# Substitutions in a nanobody designed against a HEPN domain-containing protein

The site on the SAV-6107-like HEPN domain-containing protein from an Actinomycetota bacterium posed a mixed chemical problem. Its helices carried acidic side chains among aliphatic and aromatic ones, next to a proline-containing loop. A binder had to cover nonpolar surface while compensating nearby charged groups for any water it displaced.

Target sequence: MTSVVLTRAGKDLLRTALIALDDAYQAPTAADRYVAAHVAALRAGAALLATRAKPTRSSRIRSVWQMLPTIAPELQEWCTYFALIGQRRVFVEIGREHVTQRQADDLMRDAEAFTEQIAGILGVGLPIPSTWRTAG

Starting nanobody (VHH, 114 residues): QVQLVESGGGLVQAGGSLRLSCAASGSSGRFLIMGWYRQAPGKQRELVAAINSRSAARYADSVKGRFTLSRDNAKNTVYLQMNSLKPEDTAVYYCNVFRGQYYWGQGTQVTVSS

Residues are numbered sequentially along each chain, not by an antibody scheme. All structures and binding outcomes were computed rather than measured. Each design was built on and compared with the best one so far, called the reference, which at first was the starting nanobody.

## G29E+F98R

G29E+F98R, when placed in the reference, shifted predicted binding very unfavorably. Binder Gly29 in CDR1 had only grazed target Gln26, whereas Phe98 in CDR3 had rested against target Leu18, Ile19 and Asp22. No reliable binding mode emerged for the variant. Putting a charge against two aliphatic side chains was a plausible cause, but this design did not separate the substitutions. Neither was kept.

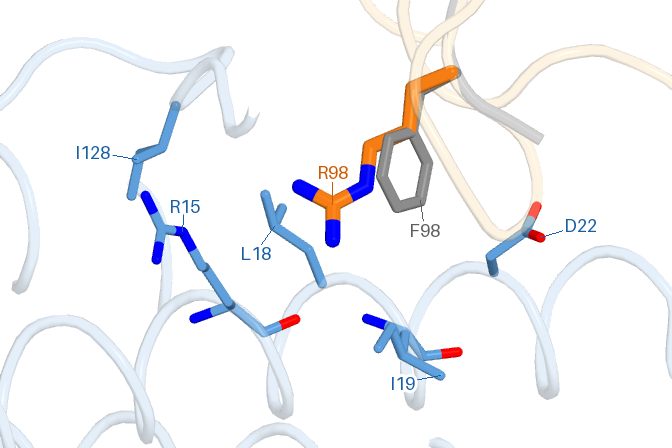
F98R laid onto the reference pose near target Leu18, Ile19 and Asp22, with the old side chain in gray, the new one in orange and target residues in blue. Only one of the repeated predictions is pictured each time, with dashes for its possible hydrogen bonds; the text follows the consensus of the predictions, so the two can differ.

## S28K

When the binder took on S28K, the predicted result was a loss of binding. Neither serine nor lysine at this CDR1 position made a persistent contact with the target. Elsewhere, binder Ile33 gained contact with target Leu18 and binder Arg99 formed a salt bridge with target Asp22, while the backbone hydrogen bond from binder Arg30 to target Gln26 disappeared. These mixed changes did not clearly explain the decline, and the reference stood.

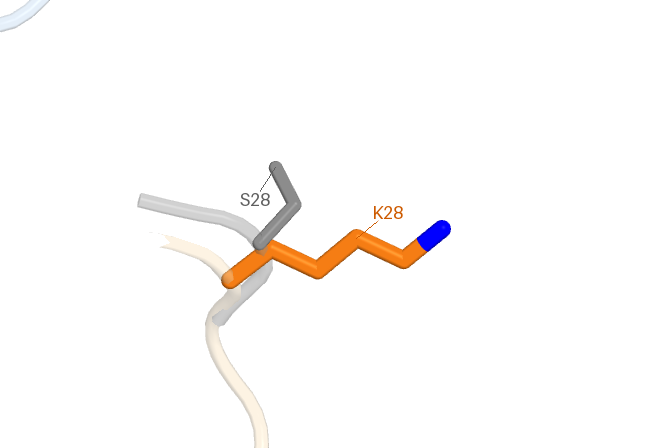
S28K, with no target residue close enough to be drawn.

## L32R

Once L32R was made, the binder was expected to grip the target far more loosely than the reference did. Leu32 in CDR1 had lain against target Leu21, Asp22 and Tyr25, and the arginine variant could not be placed with confidence. Although target Asp22 offered a possible charge partner, the neighboring leucine and aromatic ring probably favored a compact nonpolar side chain. Leucine was retained.

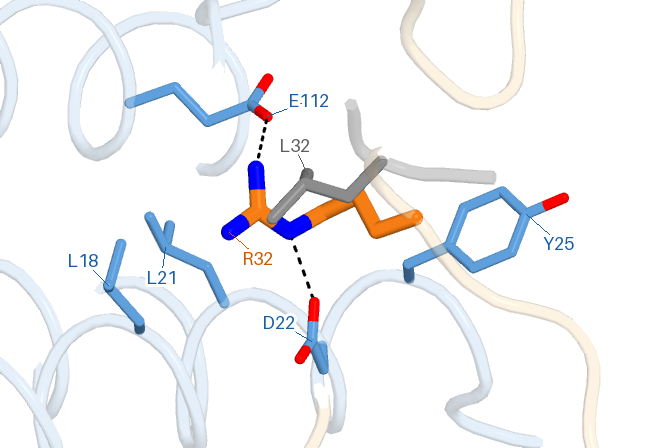
L32R with target Leu18, Leu21, Asp22, Tyr25 and Glu112.

## A50L+G100Y

Versus the reference, A50L+G100Y was predicted to bind far worse. Ala50 in CDR2 had touched target Pro127, and Gly100 in CDR3 had hydrogen-bonded through its backbone to target Asp22. Enlarging both left no dependable model of the complex. Crowding at either close approach could have been responsible, and the pair was discarded.

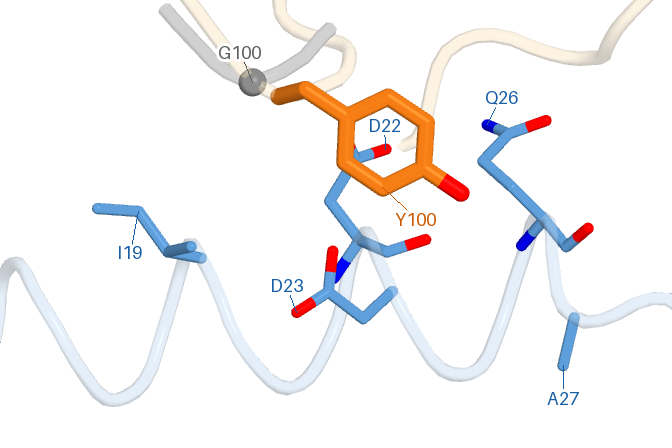
G100Y laid onto the reference pose, with target Ile19, Asp22, Asp23 and Gln26.

## R30I+L32R

R30I+L32R gave a much worse binder by prediction. Arg30 in CDR1 had contacted target Tyr25 and made a backbone hydrogen bond to target Gln26, while binder Leu32 covered the adjoining helical surface. The variant's placement was too uncertain to assign new contacts. Because L32R alone had already caused a large decline, little could be learned about isoleucine at binder position 30. The reference was unchanged.

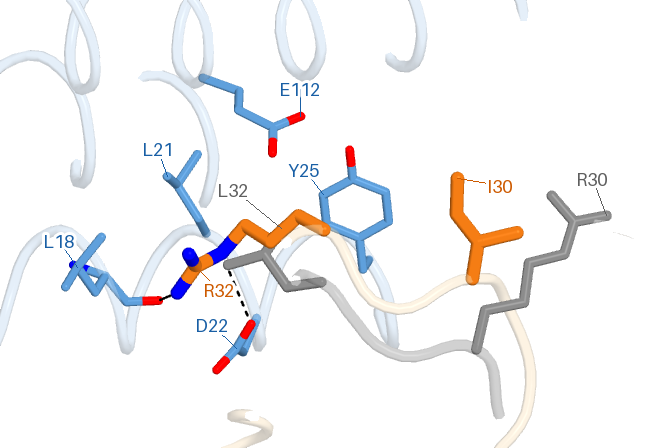
R30I+L32R, with target residues including Leu21, Asp22 and Tyr25.

## F98R

For the F98R variant, binding was expected to be much weaker than that of the reference. No credible arrangement replaced the packing of binder Phe98 against target Leu18, Ile19 and Asp22. This design showed that F98R was damaging without G29E. The phenyl ring probably shielded the aliphatic patch, where a guanidinium group would be costly to desolvate even beside an aspartate. Phenylalanine stayed.

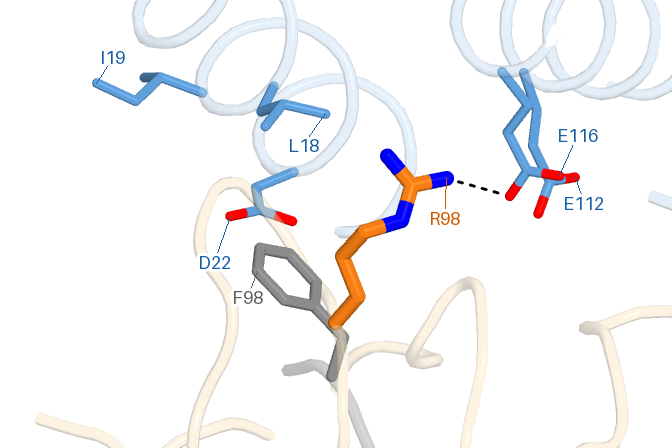
F98R with target Leu18, Ile19, Asp22, Glu112 and Glu116.

## R30M+S53I

Introducing R30M+S53I into the reference moved computed binding sharply in the unfavorable direction. Binder Arg30 and Ser53 had both contacted target Tyr25, and Ser53, in CDR2, had hydrogen-bonded to target Glu112 through both backbone and side chain. The variant had no well-defined binding mode. Isoleucine removed a hydroxyl and added branched bulk beside a carboxylate, a likely penalty, although a contribution from R30M could not be excluded. Both were dropped.

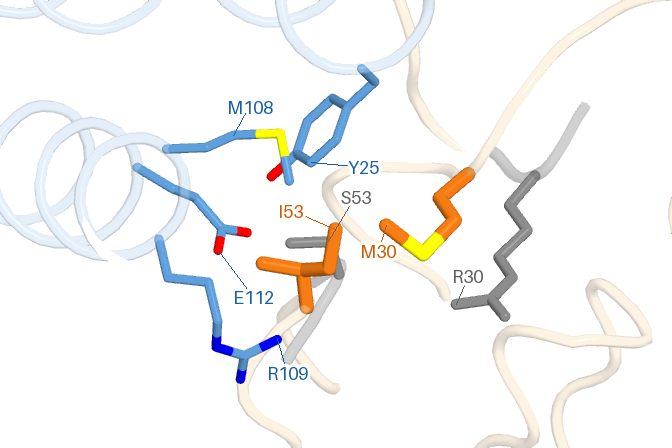
R30M+S53I with target Tyr25, Met108, Arg109 and Glu112.

## G100L

Giving the binder G100L resulted in a large predicted loss of binding. Binder Gly100 had brought its backbone within hydrogen-bonding reach of target Asp22, and no trustworthy complex was obtained with leucine. Together with the earlier design containing tyrosine here, this suggested that CDR3 needed either the small size of glycine or the backbone angles it permits. Glycine was retained.

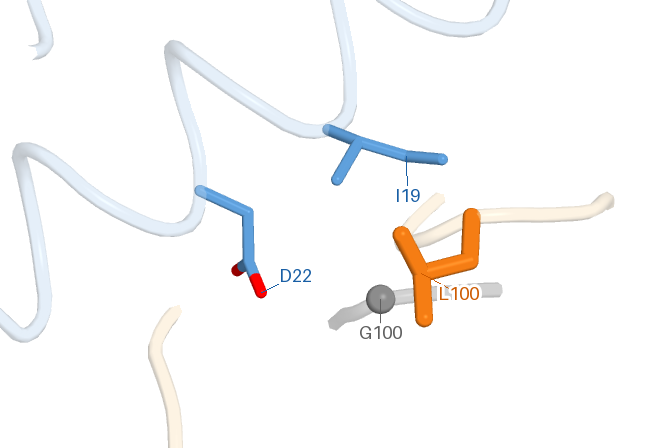
G100L with target Ile19 and Asp22.

## R30G

With R30G made, the binder was predicted to grip the target more tightly than the reference did. Binder position 30 gave up its packing against target Tyr25 but kept its backbone hydrogen bond to target Gln26, and binder Arg99 gained a salt bridge with target Asp22. The useful interaction at this position therefore appeared to belong to the main chain, and glycine may have let CDR1 settle more comfortably. The salt bridge alone was an incomplete explanation, since it had also appeared with S28K. The R30G design became the reference.

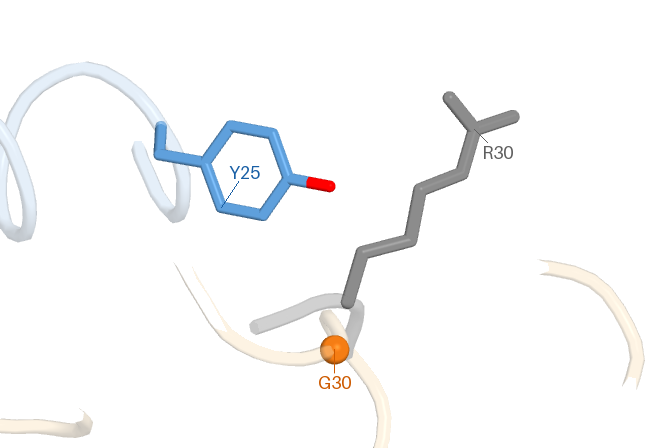
R30G with target Tyr25.

## Y102D

Compared with the new reference, Y102D bound worse in the predictions. Tyr102 in CDR3 had lain against target Leu18, Pro127 and Ile128 and hydrogen-bonded to the backbone of Ile128. Aspartate instead contacted target Ser130, Arg133 and Thr134, forming a salt bridge with Arg133, and the nanobody shifted on the target.

In that arrangement, binder Ile33 met target Arg133, binder Tyr37 hydrogen-bonded to the backbone of target Ser130, and binder Arg58 reached target Pro127, while binder Phe98 lost target Ile19. The new interactions apparently did not compensate for an aromatic ring spanning helix and loop. The substitution was not kept.

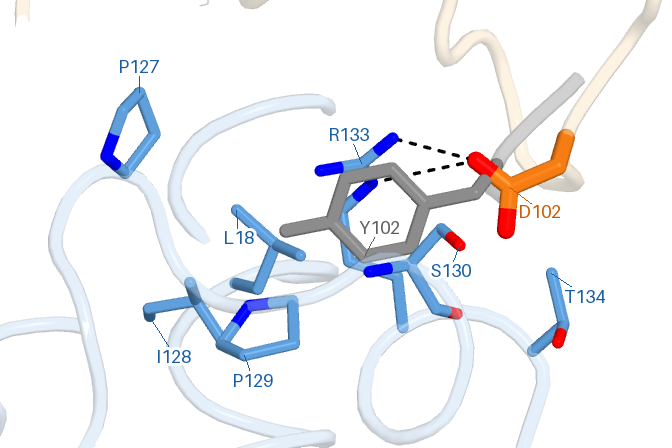
Y102D with target Leu18, Pro127, Ile128, Ser130, Arg133 and Thr134.

## S28K+G29H

S28K+G29H yielded a far better predicted binder. Binder Gly29 had only brushed target Tyr25 and Gln26, whereas histidine packed against Gln26. Binder Lys28, like the serine before it, found no lasting partner on the target. Elsewhere, binder Arg54 gained target Ala113, while binder Phe98 and Tyr102 lost contact with target Ile19 and Pro127, respectively.

A flat, polar imidazole is a reasonable neighbor for a glutamine amide, which made G29H a plausible contributor. However, it was never examined alone, and the unfavorable S28K design had still contained binder Arg30, so the gain could be assigned only to the pair. Both substitutions joined R30G in the reference.

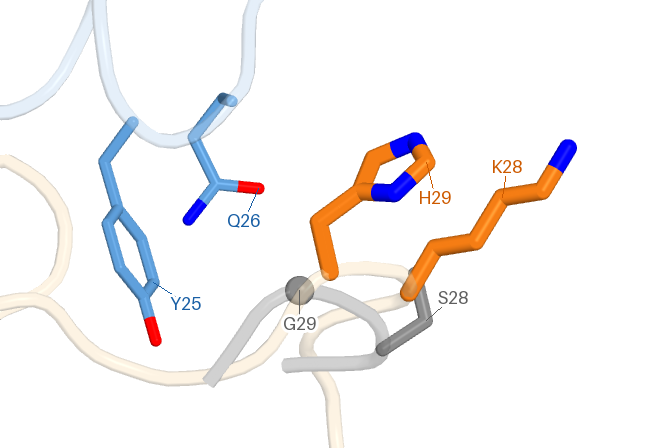
S28K+G29H with target Tyr25 and Gln26.

## N52R+S53N

Binding of the N52R+S53N variant was expected to be far weaker than that of the updated reference. In CDR2, Asn52 had contacted target Glu112 and hydrogen-bonded to target Glu116, while binder Ser53 had touched target Tyr25 and hydrogen-bonded to Glu112. The variant could not be positioned reliably. Both replacements could donate hydrogen bonds, so their greater length may have disrupted a closely fitted network. Neither was carried forward.

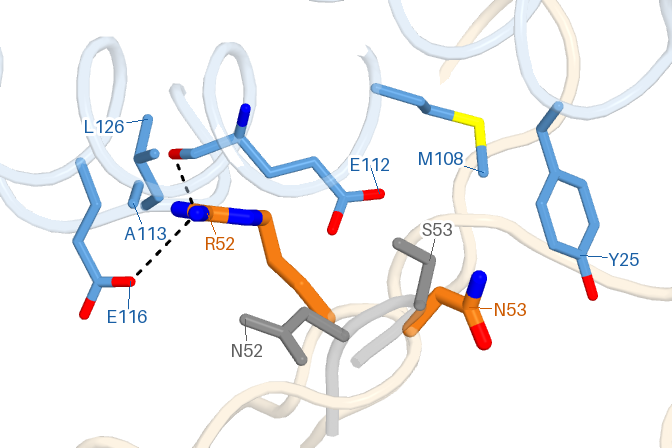
N52R+S53N, with target residues including Tyr25, Glu112 and Glu116.

## F98K

Placed in the reference, F98K shifted modelled binding strongly for the worse. Binder Phe98 had still covered target Leu18 and Asp22, and lysine gave no convincing complex. The agreement with F98R supported the inference that nonpolar packing mattered more here than a possible charge pair with target Asp22. The reference was kept.

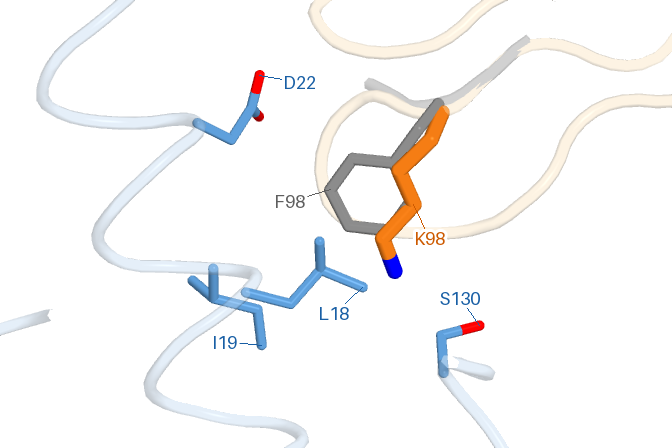
F98K laid onto the reference pose, with target Leu18, Ile19, Asp22 and Ser130.

## L32K+R54Y

When the binder acquired L32K+R54Y, the computed result was a severe loss of binding. Binder Leu32 had fitted against target Leu21, Asp22 and Tyr25. Arg54 in CDR2 had contacted target Arg109 and Ala113 and formed salt bridges with target Glu112 and Glu116. New contacts could not be established with confidence. One substitution put charge on a largely nonpolar patch and the other removed charge from an acidic one, so either could have done the damage. The pair was set aside.

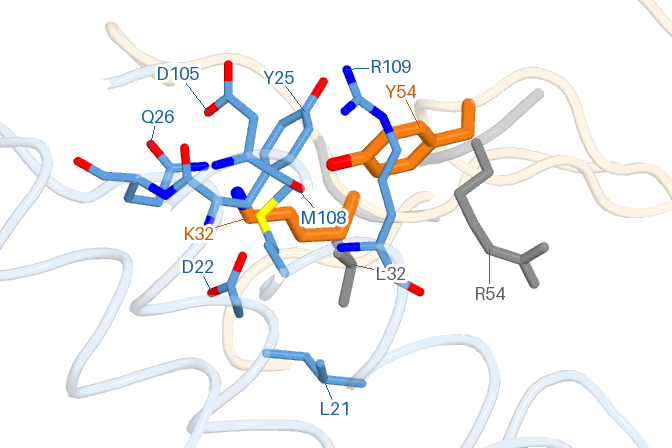
L32K+R54Y laid onto the reference pose, with target Leu21, Asp22, Tyr25, Met108 and Arg109.

## N52K

Once N52K was introduced, the modelled grip on the target was much looser than that of the reference. The contacts of binder Asn52 with target Glu112 and Glu116 gave way to an uncertain binding mode. Charge complementarity might have recommended lysine beside these glutamates, but the result suggested that the reach and hydrogen-bond geometry of the short amide counted for more. Asparagine was retained.

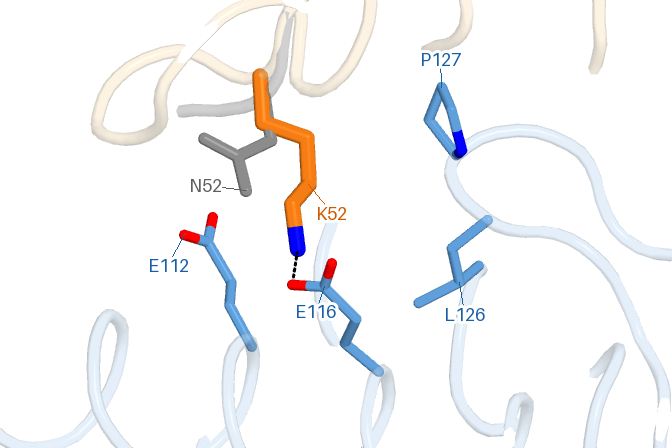
N52K with target Glu112, Glu116, Leu126 and Pro127.

## F98R+R99N

Relative to the reference, F98R+R99N was computed to bind far worse. Binder Phe98 had rested on target Leu18 and Asp22, and its CDR3 neighbor Arg99 had paired with target Asp22 and lain against target Gln26. The variant lacked a dependable orientation. Losing the salt bridge may have added to the penalty, but F98R alone had been enough for a large decline in the starting nanobody. Neither substitution was adopted.

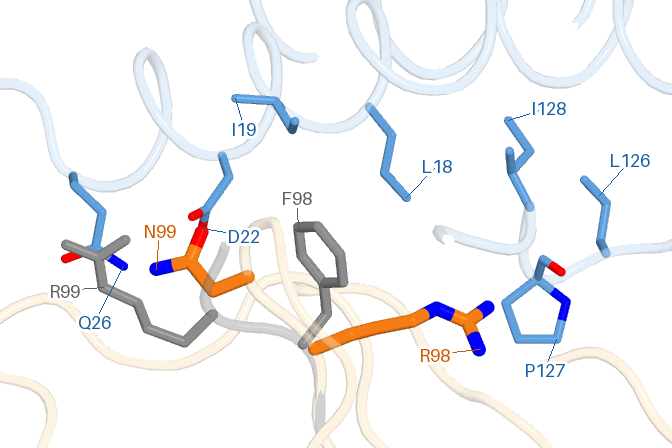
F98R+R99N laid onto the reference pose, with target Leu18, Ile19, Asp22 and Gln26.

## N52D+Y102F

N52D+Y102F produced a much poorer binder in the predictions. Binder Asn52 had hydrogen-bonded to target Glu116 beside Glu112. Binder Tyr102 had contacted target Leu18, Ile128, Pro129 and Ser130, with a hydrogen bond to the Ile128 backbone. No secure placement was found for the variant. Aspartate could have been repelled by the glutamates, and phenylalanine lacked the hydroxyl that presumably bonded to the loop. These effects were not separated, and the reference stood.

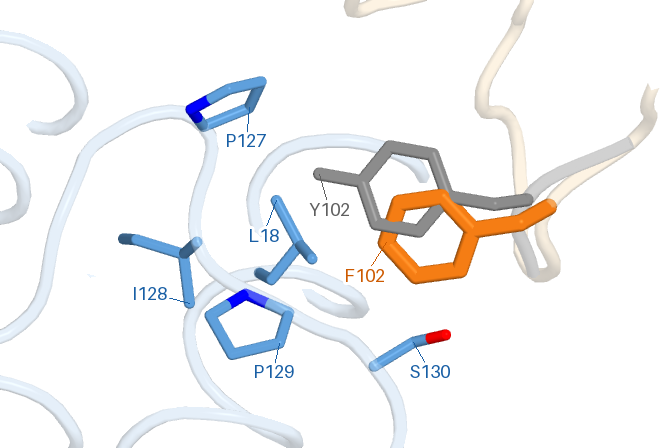
Y102F laid onto the reference pose, with target Leu18, Pro127, Ile128, Pro129 and Ser130.

## S28K+G29H+R30G and the preferences of the site

The best design overall carried S28K+G29H+R30G, all in CDR1. It was predicted to bind far better than the starting nanobody, and its interface was modelled with confidence.

Final sequence: QVQLVESGGGLVQAGGSLRLSCAASGSKHGFLIMGWYRQAPGKQRELVAAINSRSAARYADSVKGRFTLSRDNAKNTVYLQMNSLKPEDTAVYYCNVFRGQYYWGQGTQVTVSS

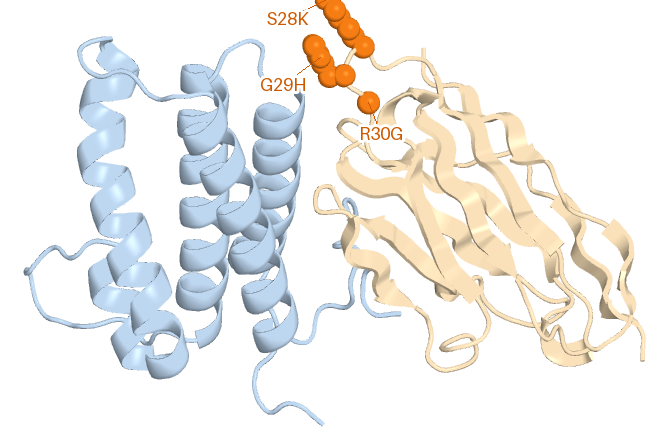
The whole final complex, with the target in pale blue, the binder in pale orange and side chains that differ from the start as orange spheres.

The predictions favored a binder that covered the target helix from Leu18 to Tyr25 with nonpolar side chains, here binder Leu32 and Phe98. Target Asp22 found its polar partners in binder Arg99 and the backbone of binder Gly100. At target Glu112 and Glu116, the favored arrangement combined short, neutral hydrogen-bond donors, binder Asn52 and Ser53, with the positive charge of binder Arg54. Binder Tyr102 linked target Leu18 to the loop around Ile128, supported by binder Ile33, Leu47 and Ala50 on target Pro127 and binder Arg58 on target Leu126. Near target Gln26, the predictions preferred glycine at binder position 30, with His29 and Lys28 taken together.

Single substitutions argued against long cationic side chains at binder positions 32, 52 and 98, bulk at position 100, and aspartate in place of Tyr102. Changes at binder positions 50, 53, 54 and 99 were disfavored only in combinations, so their individual tolerance remained unresolved. On this target, a nearby carboxylate was not sufficient reason to add positive charge, and predicted binding was best when the nonpolar packing and close hydrogen bonds were preserved while CDR1 was adjusted around them.